User: The target is the S-protein homolog from Malvaceae, and the binder is a 65-residue minibinder.
Target sequence: MSSSKFNFKIHVFFLVASLARFEPSLGLYLGQRHVNIVNKLENHETLMIHCWQNSDDMGKRYLKYDEEFQSAFIDLFTFQHVNIECDMEFKDGDMTRRGHFLVYDSSHDVRTRECYKWCNWSVGTYGLYAYDEVDHKWDYEIPWPSNNRF
Starting binder: IDWQAFYEAPGLSEAEFEQARQAAIRQAEEHLRAEGDEAAINPDNPKFQRLIRRYLGEEIERAKQ

Backbone model:
Amino acid sequence: MSSSKFNFKIHVFFLVASLARFEPSLGLYLGQRHVNIVNKLENHETLMIHCWQNSDDMGKRYLKYDEEFQSAFIDLFTFQHVNIECDMEFKDGDMTRRGHFLVYDSSHDVRTRECYKWCNWSVGTYGLYAYDEVDHKWDYEIPWPSNNRF
Amino acid sequence: IDWQAFYEAPGLSEAEFEQARQAAIRQAEEHLRAEGDEAAINPDNPKFQRLIRRYLGEEIERAKQ
Repeated sequence: MSSSKFNFKIHVFFLVASLARFEPSLGLYLGQRHVNIVNKLENHETLMIHCWQNSDDMGKRYLKYDEEFQSAFIDLFTFQHVNIECDMEFKDGDMTRRGHFLVYDSSHDVRTRECYKWCNWSVGTYGLYAYDEVDHKWDYEIPWPSNNRF
Repeated sequence: IDWQAFYEAPGLSEAEFEQARQAAIRQAEEHLRAEGDEAAINPDNPKFQRLIRRYLGEEIERAKQ
């Protein structure tokens, strides 16, 4: 009975997503977003990063110093919620540092208030730094979790 | 700001971190006063919290050198 309204929303979403790929400014107006994560570890170790967009496994990657992981996606918040979560690890001397980080969340916008279209993260030995597009500065946002809480 | 998570992060002693935290808060206050935005000097204000995180990152980097 209300399936035609649901089908209409699905058709509009796919049409809009298709058009955003041909017309980048349309994607900007309709919620196209980017997440970029760069390895800036001060010890120049390789960063393992493994991200999921919602349930979609984006693949395990190994980033050399200054290499980037990039993702582009559509965030039409009235139609779908987007999360990007990443496992990261690197060697810090004899220790392995590991963390699980929420780098994008459309429902409460860990990043959307501070980034418009480009949510830039920098990974250092102390944690994750978020880029402020207004002031062009990096803010220390998330520390690496403690390894010794047990 | 969840200070407990930052105190537990590797890299600094508790005393070194507390020094960096106080310096970052002072610098964030001075920043807002210089802009004329004294009303934003409020622990619950998102702009104040963001500036504290910025200066905290700078203080931690200085401590490494």
Every structure and every binding verdict here is computed from modelled interfaces, not measured. The first candidate puts alanine in place of Gly36, a binder loop residue with no steady contact to the target. True or false: this variant binds the target less tightly than the incumbent, the starting design, does?

Advisor: True, by the prediction: binding is weaker, and the incumbent stays. The model doesn't settle on a trustworthy placement for the variant, so there are no new contacts to read. Since Gly36 wasn't touching the target, contacts don't explain the loss.

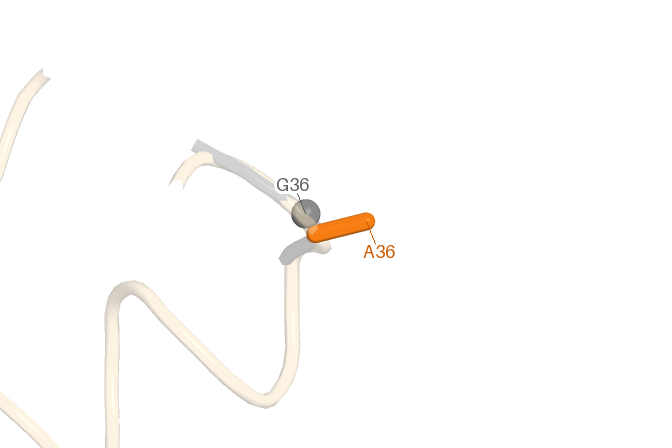
Alanine in place of Gly36, with no target residue close enough to be drawn; in these close-ups the old side chain is gray, the new one orange and target residues blue. Here and below, any dashes link polar atoms that lie close in one sampled model; the discussion ignores those that don't recur across predictions.

User: Next, isoleucine in place of Arg53. This arginine is on the binder's third helix, lies against the target's Tyr140 and Glu141, and forms a salt bridge with Glu141. Any predicted binding penalty?

Advisor: Yes, a penalty is predicted, and the incumbent is kept. The variant's pose is too uncertain to show what Ile53 would touch. A likely reason is charge: isoleucine can't pair with the acidic Glu141 as arginine does.

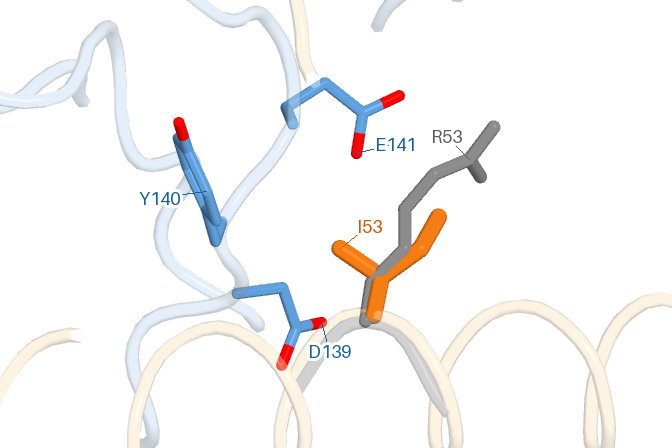
Isoleucine in place of Arg53, near target residues Asp139, Tyr140 and Glu141.

User: Now a candidate with two changes: tryptophan in place of Glu8 and histidine in place of Arg54. Glu8, on the first helix, rests on the target's Ser146 and pairs with its Arg149. Arg54, on the third helix, makes salt bridges with Asp132, Asp135 and Asp139 and also lies against Lys137. What would you expect if both were applied and tested?

Advisor: Expect weaker binding, on the model's ranking; neither change is carried forward. No reliable pose emerges for either new side chain. Both changes give up charge that was matched to the target, Arg54's among three aspartates especially, but the pair can't tell us which matters more.

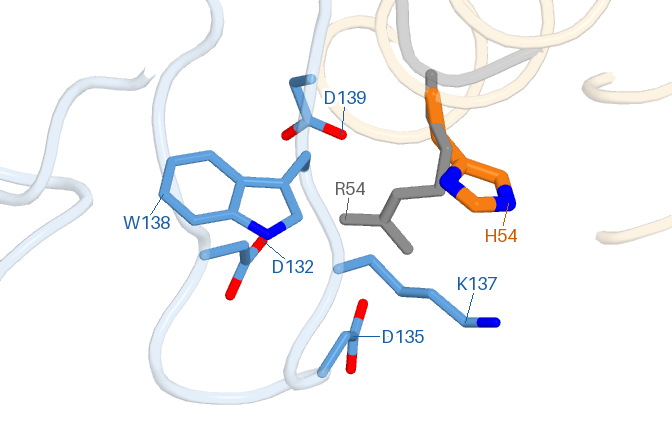
Histidine in place of Arg54, near target residues Asp132, Asp135, Lys137, Trp138 and Asp139.

User: Another pair: tyrosine in place of Gly11 and tyrosine in place of Glu61. Gly11 is in a loop without steady target contact. Glu61, on the third helix, sits near the target's Glu42, a like charge. Should this go into the affinity-maturation round?

Advisor: No; it is predicted to undermine binding, and the incumbent stands. The new tyrosines can't be placed with confidence. Removing Glu61's like charge might have been expected to help, so the old contacts don't account for the result, and the two changes aren't separated.

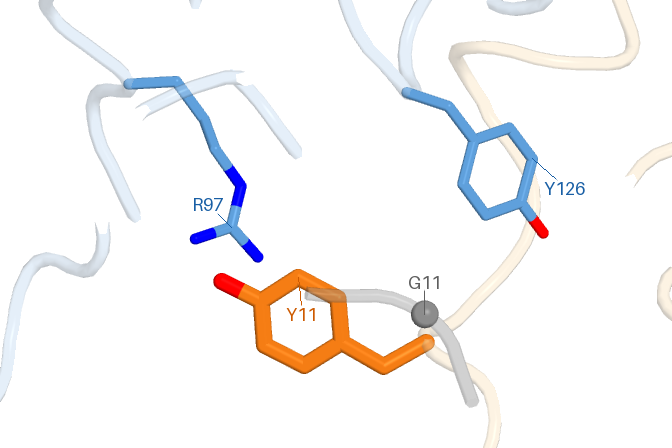
Tyrosine in place of Gly11, near target residues Arg97 and Tyr126.

User: Take serine in place of Pro10. That proline is on the first helix and only grazes the target's Tyr126. Can I order it without worrying about losing binding?

Advisor: Yes, as far as the prediction goes: binding should improve, and by a large margin. Ser10 becomes part of the incumbent. It makes the same light contact with Tyr126 that the proline did, so the contacts don't show where the gain comes from.

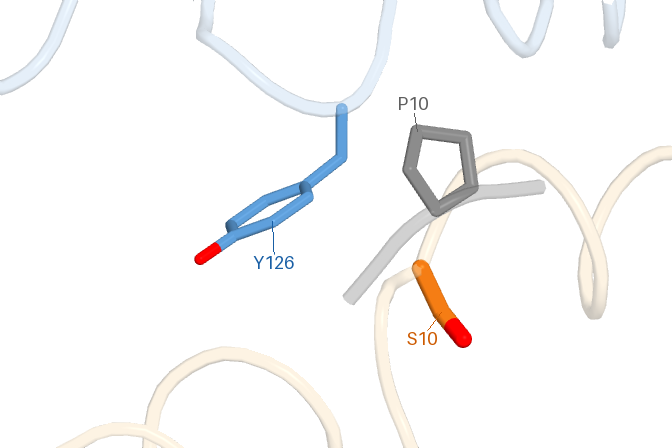
Serine in place of Pro10, beside the target's Tyr126.

User: On that incumbent, tyrosine in place of Phe6 and glutamine in place of Arg50. Phe6, on the first helix, lies against the target's Tyr140 and Pro143; Arg50, on the third, lies against Asp139. True or false: the double variant binds less tightly than the incumbent?

Advisor: False; it is predicted to bind more tightly, and both changes are carried forward. Tyr6 keeps the contacts with Tyr140 and Pro143, and its side chain adds hydrogen bonds to the backbone of Tyr140 and Glu141. Gln50 rests on Thr112 and hydrogen-bonds to Asp132 and Asp139. Arg53 loses its salt bridge with Glu141. The new polar contacts probably outweigh that loss, though the credit can't be divided between the two changes.

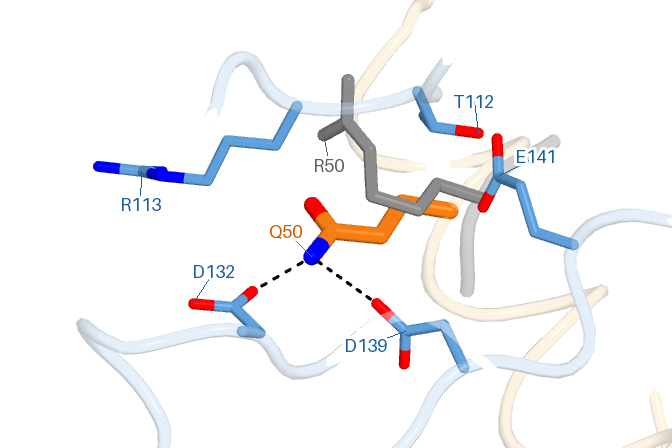
Glutamine in place of Arg50, near target residues Thr112, Arg113, Asp132, Asp139 and Glu141.

User: Next, phenylalanine in place of Gln50, together with alanine in place of Arg54. Gln50 has the contacts you just described, and Arg54 still holds its three aspartates. Any predicted binding penalty?

Advisor: Yes, a large one is predicted, so the incumbent is unchanged. The model gives no dependable pose for the variant. Phenylalanine's side chain can't hydrogen-bond to the aspartates and alanine can't pair with their charge, so an acidic patch probably goes unanswered. Which loss weighs more is unresolved.

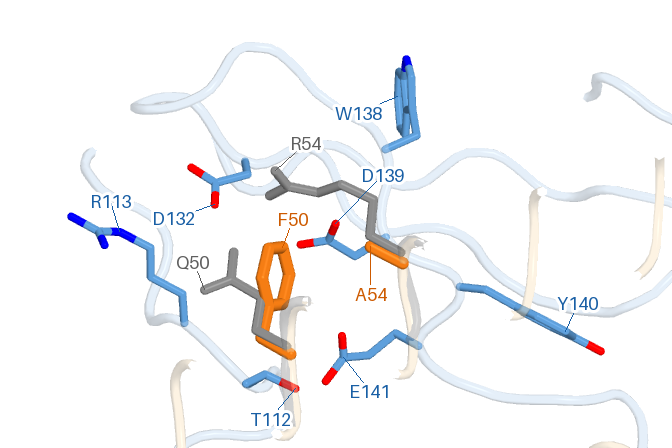
Phenylalanine in place of Gln50 and alanine in place of Arg54, near target residues including Thr112, Asp132, Trp138 and Asp139.

User: Back to position 10: lysine in place of Ser10, which lightly touches the target's Tyr126. What would you expect?

Advisor: Expect much weaker binding, according to the prediction; Ser10 stays. Lys10 has no well-defined position in the model. Lysine is longer than serine and charged, which may suit this spot poorly, but that wouldn't explain why serine also outranks proline here.

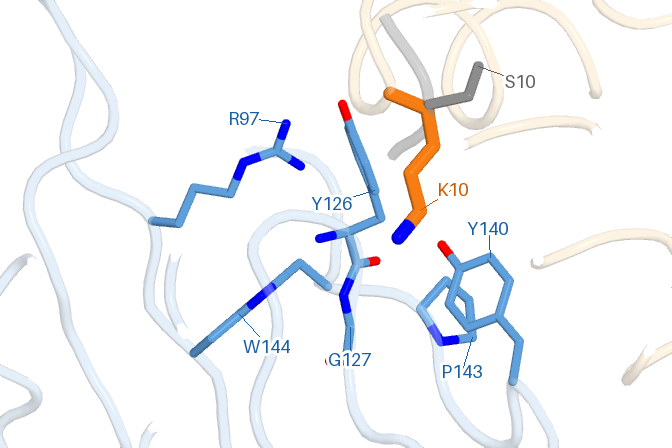
Lysine in place of Ser10, near target residues including Arg97, Tyr126, Tyr140 and Trp144.

User: Consider lysine in place of Arg53 with tryptophan in place of Gly57, both on the third helix. Arg53 now hydrogen-bonds to the target's Thr112 and lies against Tyr140 and Glu141; Gly57 just brushes Tyr140. Should this go into the affinity-maturation round?

Advisor: No; the prediction is far weaker binding, and the incumbent remains. The contacts of the new residues can't be read with confidence. Lysine keeps the positive charge, so tryptophan's bulk where glycine had no side chain is a plausible problem, but this pair doesn't prove it.

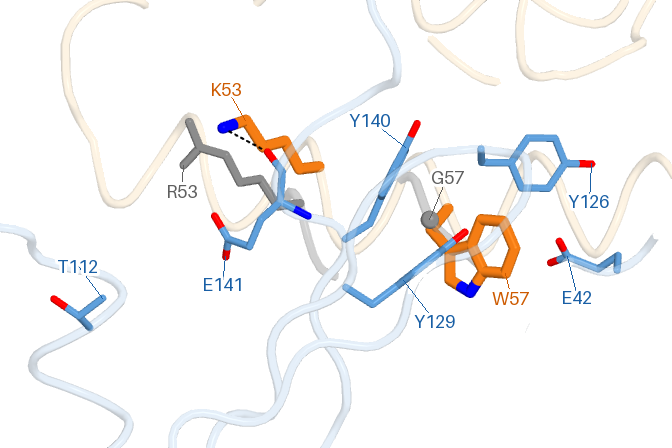
Lysine in place of Arg53 and tryptophan in place of Gly57, near target residues including Thr112, Tyr126, Tyr140 and Glu141.

User: Now proline in place of Glu61 and alanine in place of Lys64, near the end of the third helix. Glu61 lightly touches the target's Tyr126 and Tyr129, while Lys64 lies against Tyr126. Can I order this without worrying about losing binding?

Advisor: Yes, on the prediction; binding should improve, and both changes join the incumbent. Pro61 now lies against Tyr126, while Ala64 only skims it. Proline's nonpolar surface may suit the aromatic ring better than glutamate's charge did, but the two changes were made together, so the gain belongs to the pair.

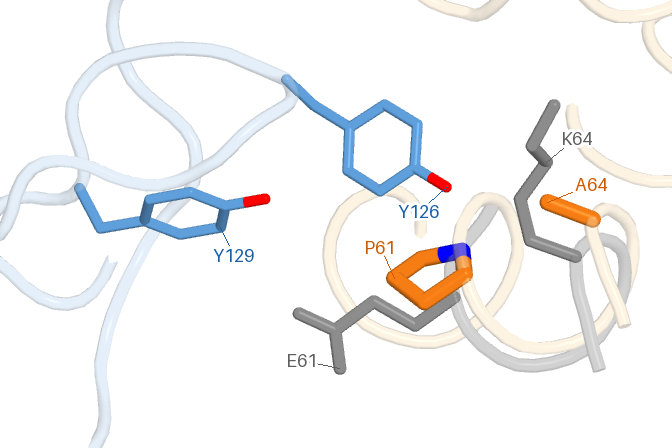
Proline in place of Glu61 and alanine in place of Lys64, near target residues Tyr126 and Tyr129.

User: On the first helix, arginine in place of Glu8 and valine in place of Ala9. Glu8 rests on the target's Ser146. Ala9 lies against Pro143, and its backbone hydrogen-bonds to Arg97. True or false: this variant binds less tightly than the incumbent?

Advisor: True, it is predicted to bind less tightly, and the incumbent stays. Arg8 still rests on Ser146 and gains a hydrogen bond to it. Val9, though, shifts to Trp144, losing Pro143 and the bond to Arg97. Elsewhere, Gln50 loses its packing on Thr112 and Arg113, and Arg53 its hydrogen bond to Thr112. The losses probably outweigh the gain, but neither change can be blamed alone.

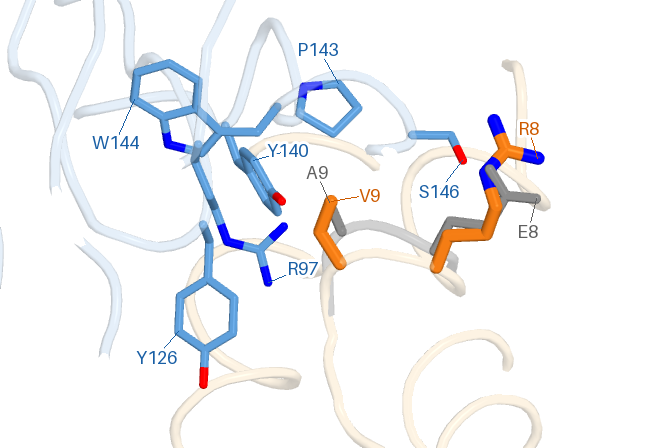
Arginine in place of Glu8 and valine in place of Ala9, near target residues including Arg97, Pro143, Trp144 and Ser146.

User: A single change: leucine in place of Ile60, which lies between the target's Tyr126 and Tyr140 on the third helix. Any predicted binding penalty?

Advisor: None, and no bonus either: predicted binding is about the same, so Ile60 stays in the incumbent. Leu60 touches the same two tyrosines, and the binder's Leu56 picks up contact with Tyr140. The two side chains are similarly sized and nonpolar, which likely makes them interchangeable here.

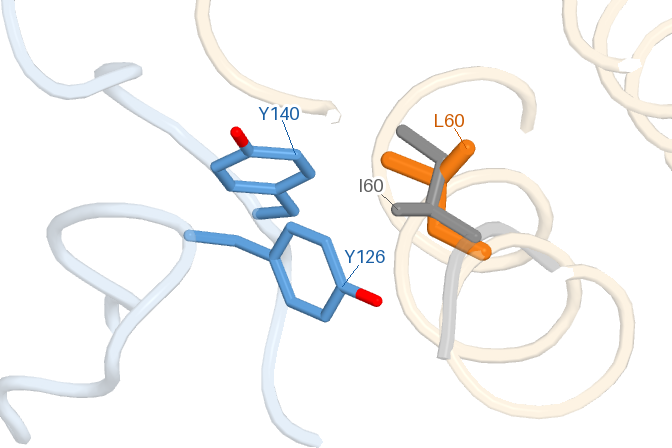
Leucine in place of Ile60, near target residues Tyr126 and Tyr140.

User: Then methionine in place of Gln50 and tryptophan in place of Arg54. Gln50 lies against the target's Thr112 and Arg113 and hydrogen-bonds to Asp132 and Asp139; Arg54 pairs with Asp132, Asp135 and Asp139. What would you expect?

Advisor: Expect far weaker binding, by the prediction, with neither change kept. The modelled pose is too unsure to give new contacts. As with phenylalanine and alanine at these positions, the likely cause is lost polarity and charge facing the aspartates, again without separating the two.

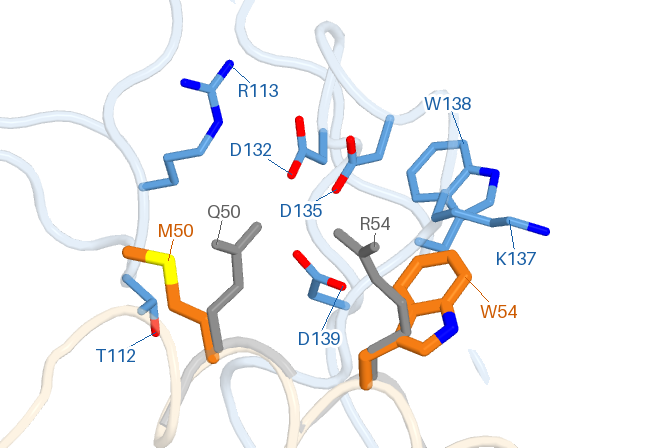
Methionine in place of Gln50 and tryptophan in place of Arg54, near target residues including Thr112, Asp132, Asp135 and Asp139.

User: Next, isoleucine in place of Tyr6 and lysine in place of Ile60. Tyr6 lies against the target's Tyr140 and Pro143 and hydrogen-bonds to the backbone of Tyr140 and Glu141; Ile60 touches Tyr126 and Tyr140. Should this go into the affinity-maturation round?

Advisor: No; it is predicted to undermine binding badly, and the incumbent holds. Neither new side chain gets a believable placement. Isoleucine has no hydroxyl to replace tyrosine's hydrogen bonds, and lysine puts a charge where a nonpolar residue sat; either could contribute.

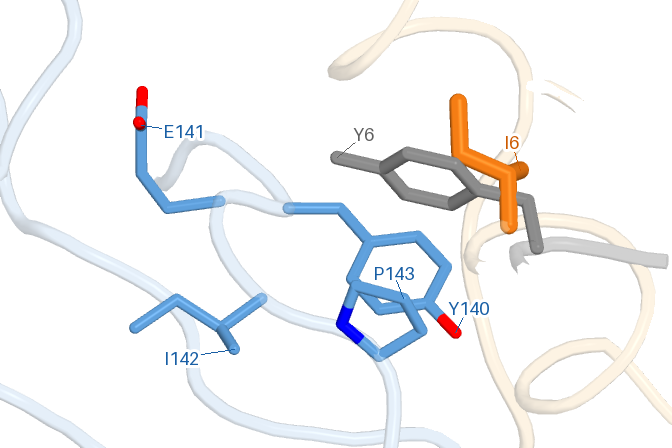
Isoleucine in place of Tyr6, near target residues Tyr140, Glu141, Ile142 and Pro143.

User: What about serine in place of Glu8 and tyrosine in place of Ile60? Glu8 rests on the target's Ser146, and Ile60 on Tyr126 and Tyr140. Can I order that without worrying about losing binding?

Advisor: No, the prediction is a large drop, and the incumbent is unchanged. The variant's contacts remain undetermined. Tyrosine is bulkier than isoleucine or leucine and may not fit the same space, but the change at Glu8 could also matter.

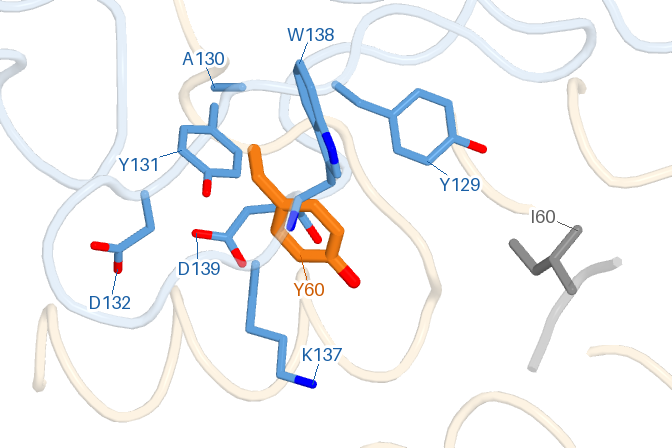
Tyrosine in place of Ile60, near target residues including Tyr129, Asp132, Trp138 and Asp139.

User: And arginine in place of Glu8 with histidine in place of Arg53? Glu8 rests on the target's Ser146. Arg53 hydrogen-bonds to Thr112, lies against Tyr140 and Glu141, and shares a backbone-to-backbone hydrogen bond with Tyr140. True or false: this variant binds less tightly than the incumbent?

Advisor: True, and by a wide margin in the prediction; the incumbent stays. The model offers no firm pose to compare. Histidine is shorter than arginine and may not reach the same partners, though the change at Glu8 clouds the reading.

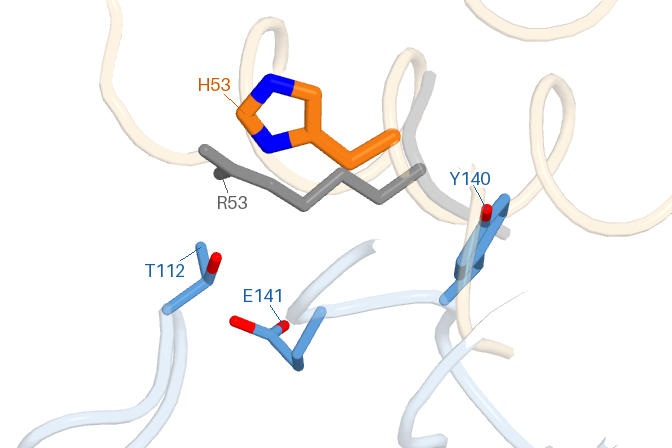
Histidine in place of Arg53, near target residues Thr112, Tyr140 and Glu141.

User: So which design ends up best?

Advisor: The last incumbent, which carries Tyr6, Ser10, Gln50, Pro61 and Ala64. It is predicted to bind far better than the starting design, with a confidently modelled interface.
Final binder: IDWQAYYEASGLSEAEFEQARQAAIRQAEEHLRAEGDEAAINPDNPKFQQLIRRYLGEEIPRAAQ

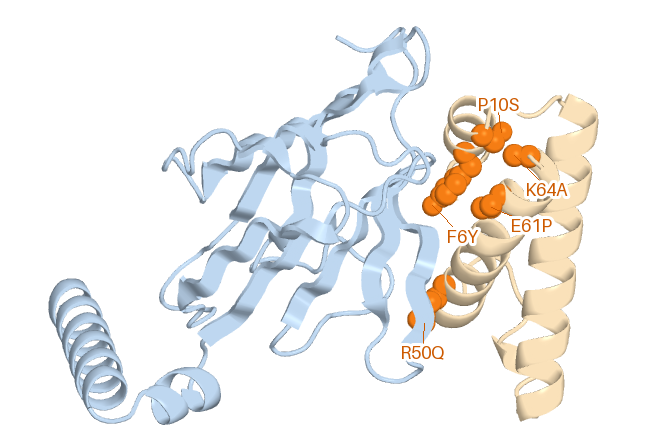
The whole final complex, with the target pale blue, the binder pale orange and the side chains that differ from the start as orange spheres.

User: What does this target want from a binder, then?

Advisor: The predictions favor answering its acidic patch, Asp132, Asp135 and Asp139, with a positive side chain at position 54 and a hydrogen-bonding one at 50. Arginine and glutamine are the best found there, though every replacement for Arg54 came with another change. At 53, keep arginine: isoleucine alone is predicted to weaken binding, while lysine and histidine were tried only in pairs.

Against Tyr126 and Tyr140, position 60 favors a mid-sized nonpolar side chain, isoleucine or leucine; lysine and tyrosine look risky, on paired evidence. Position 6 favors an aromatic ring with a hydroxyl, since Tyr6 reaches both Pro143 and the backbone of Tyr140 and Glu141, though its gain came alongside Gln50. Pro61 is favored together with Ala64.

At position 10, serine is predicted to beat both proline and lysine, for reasons the contacts don't reveal. Keep Glu8 and Ala9 for now, as no tested pair that altered them is predicted to help. Be wary of bulk at Gly57, and leave Gly36 alone even though it sits away from the target.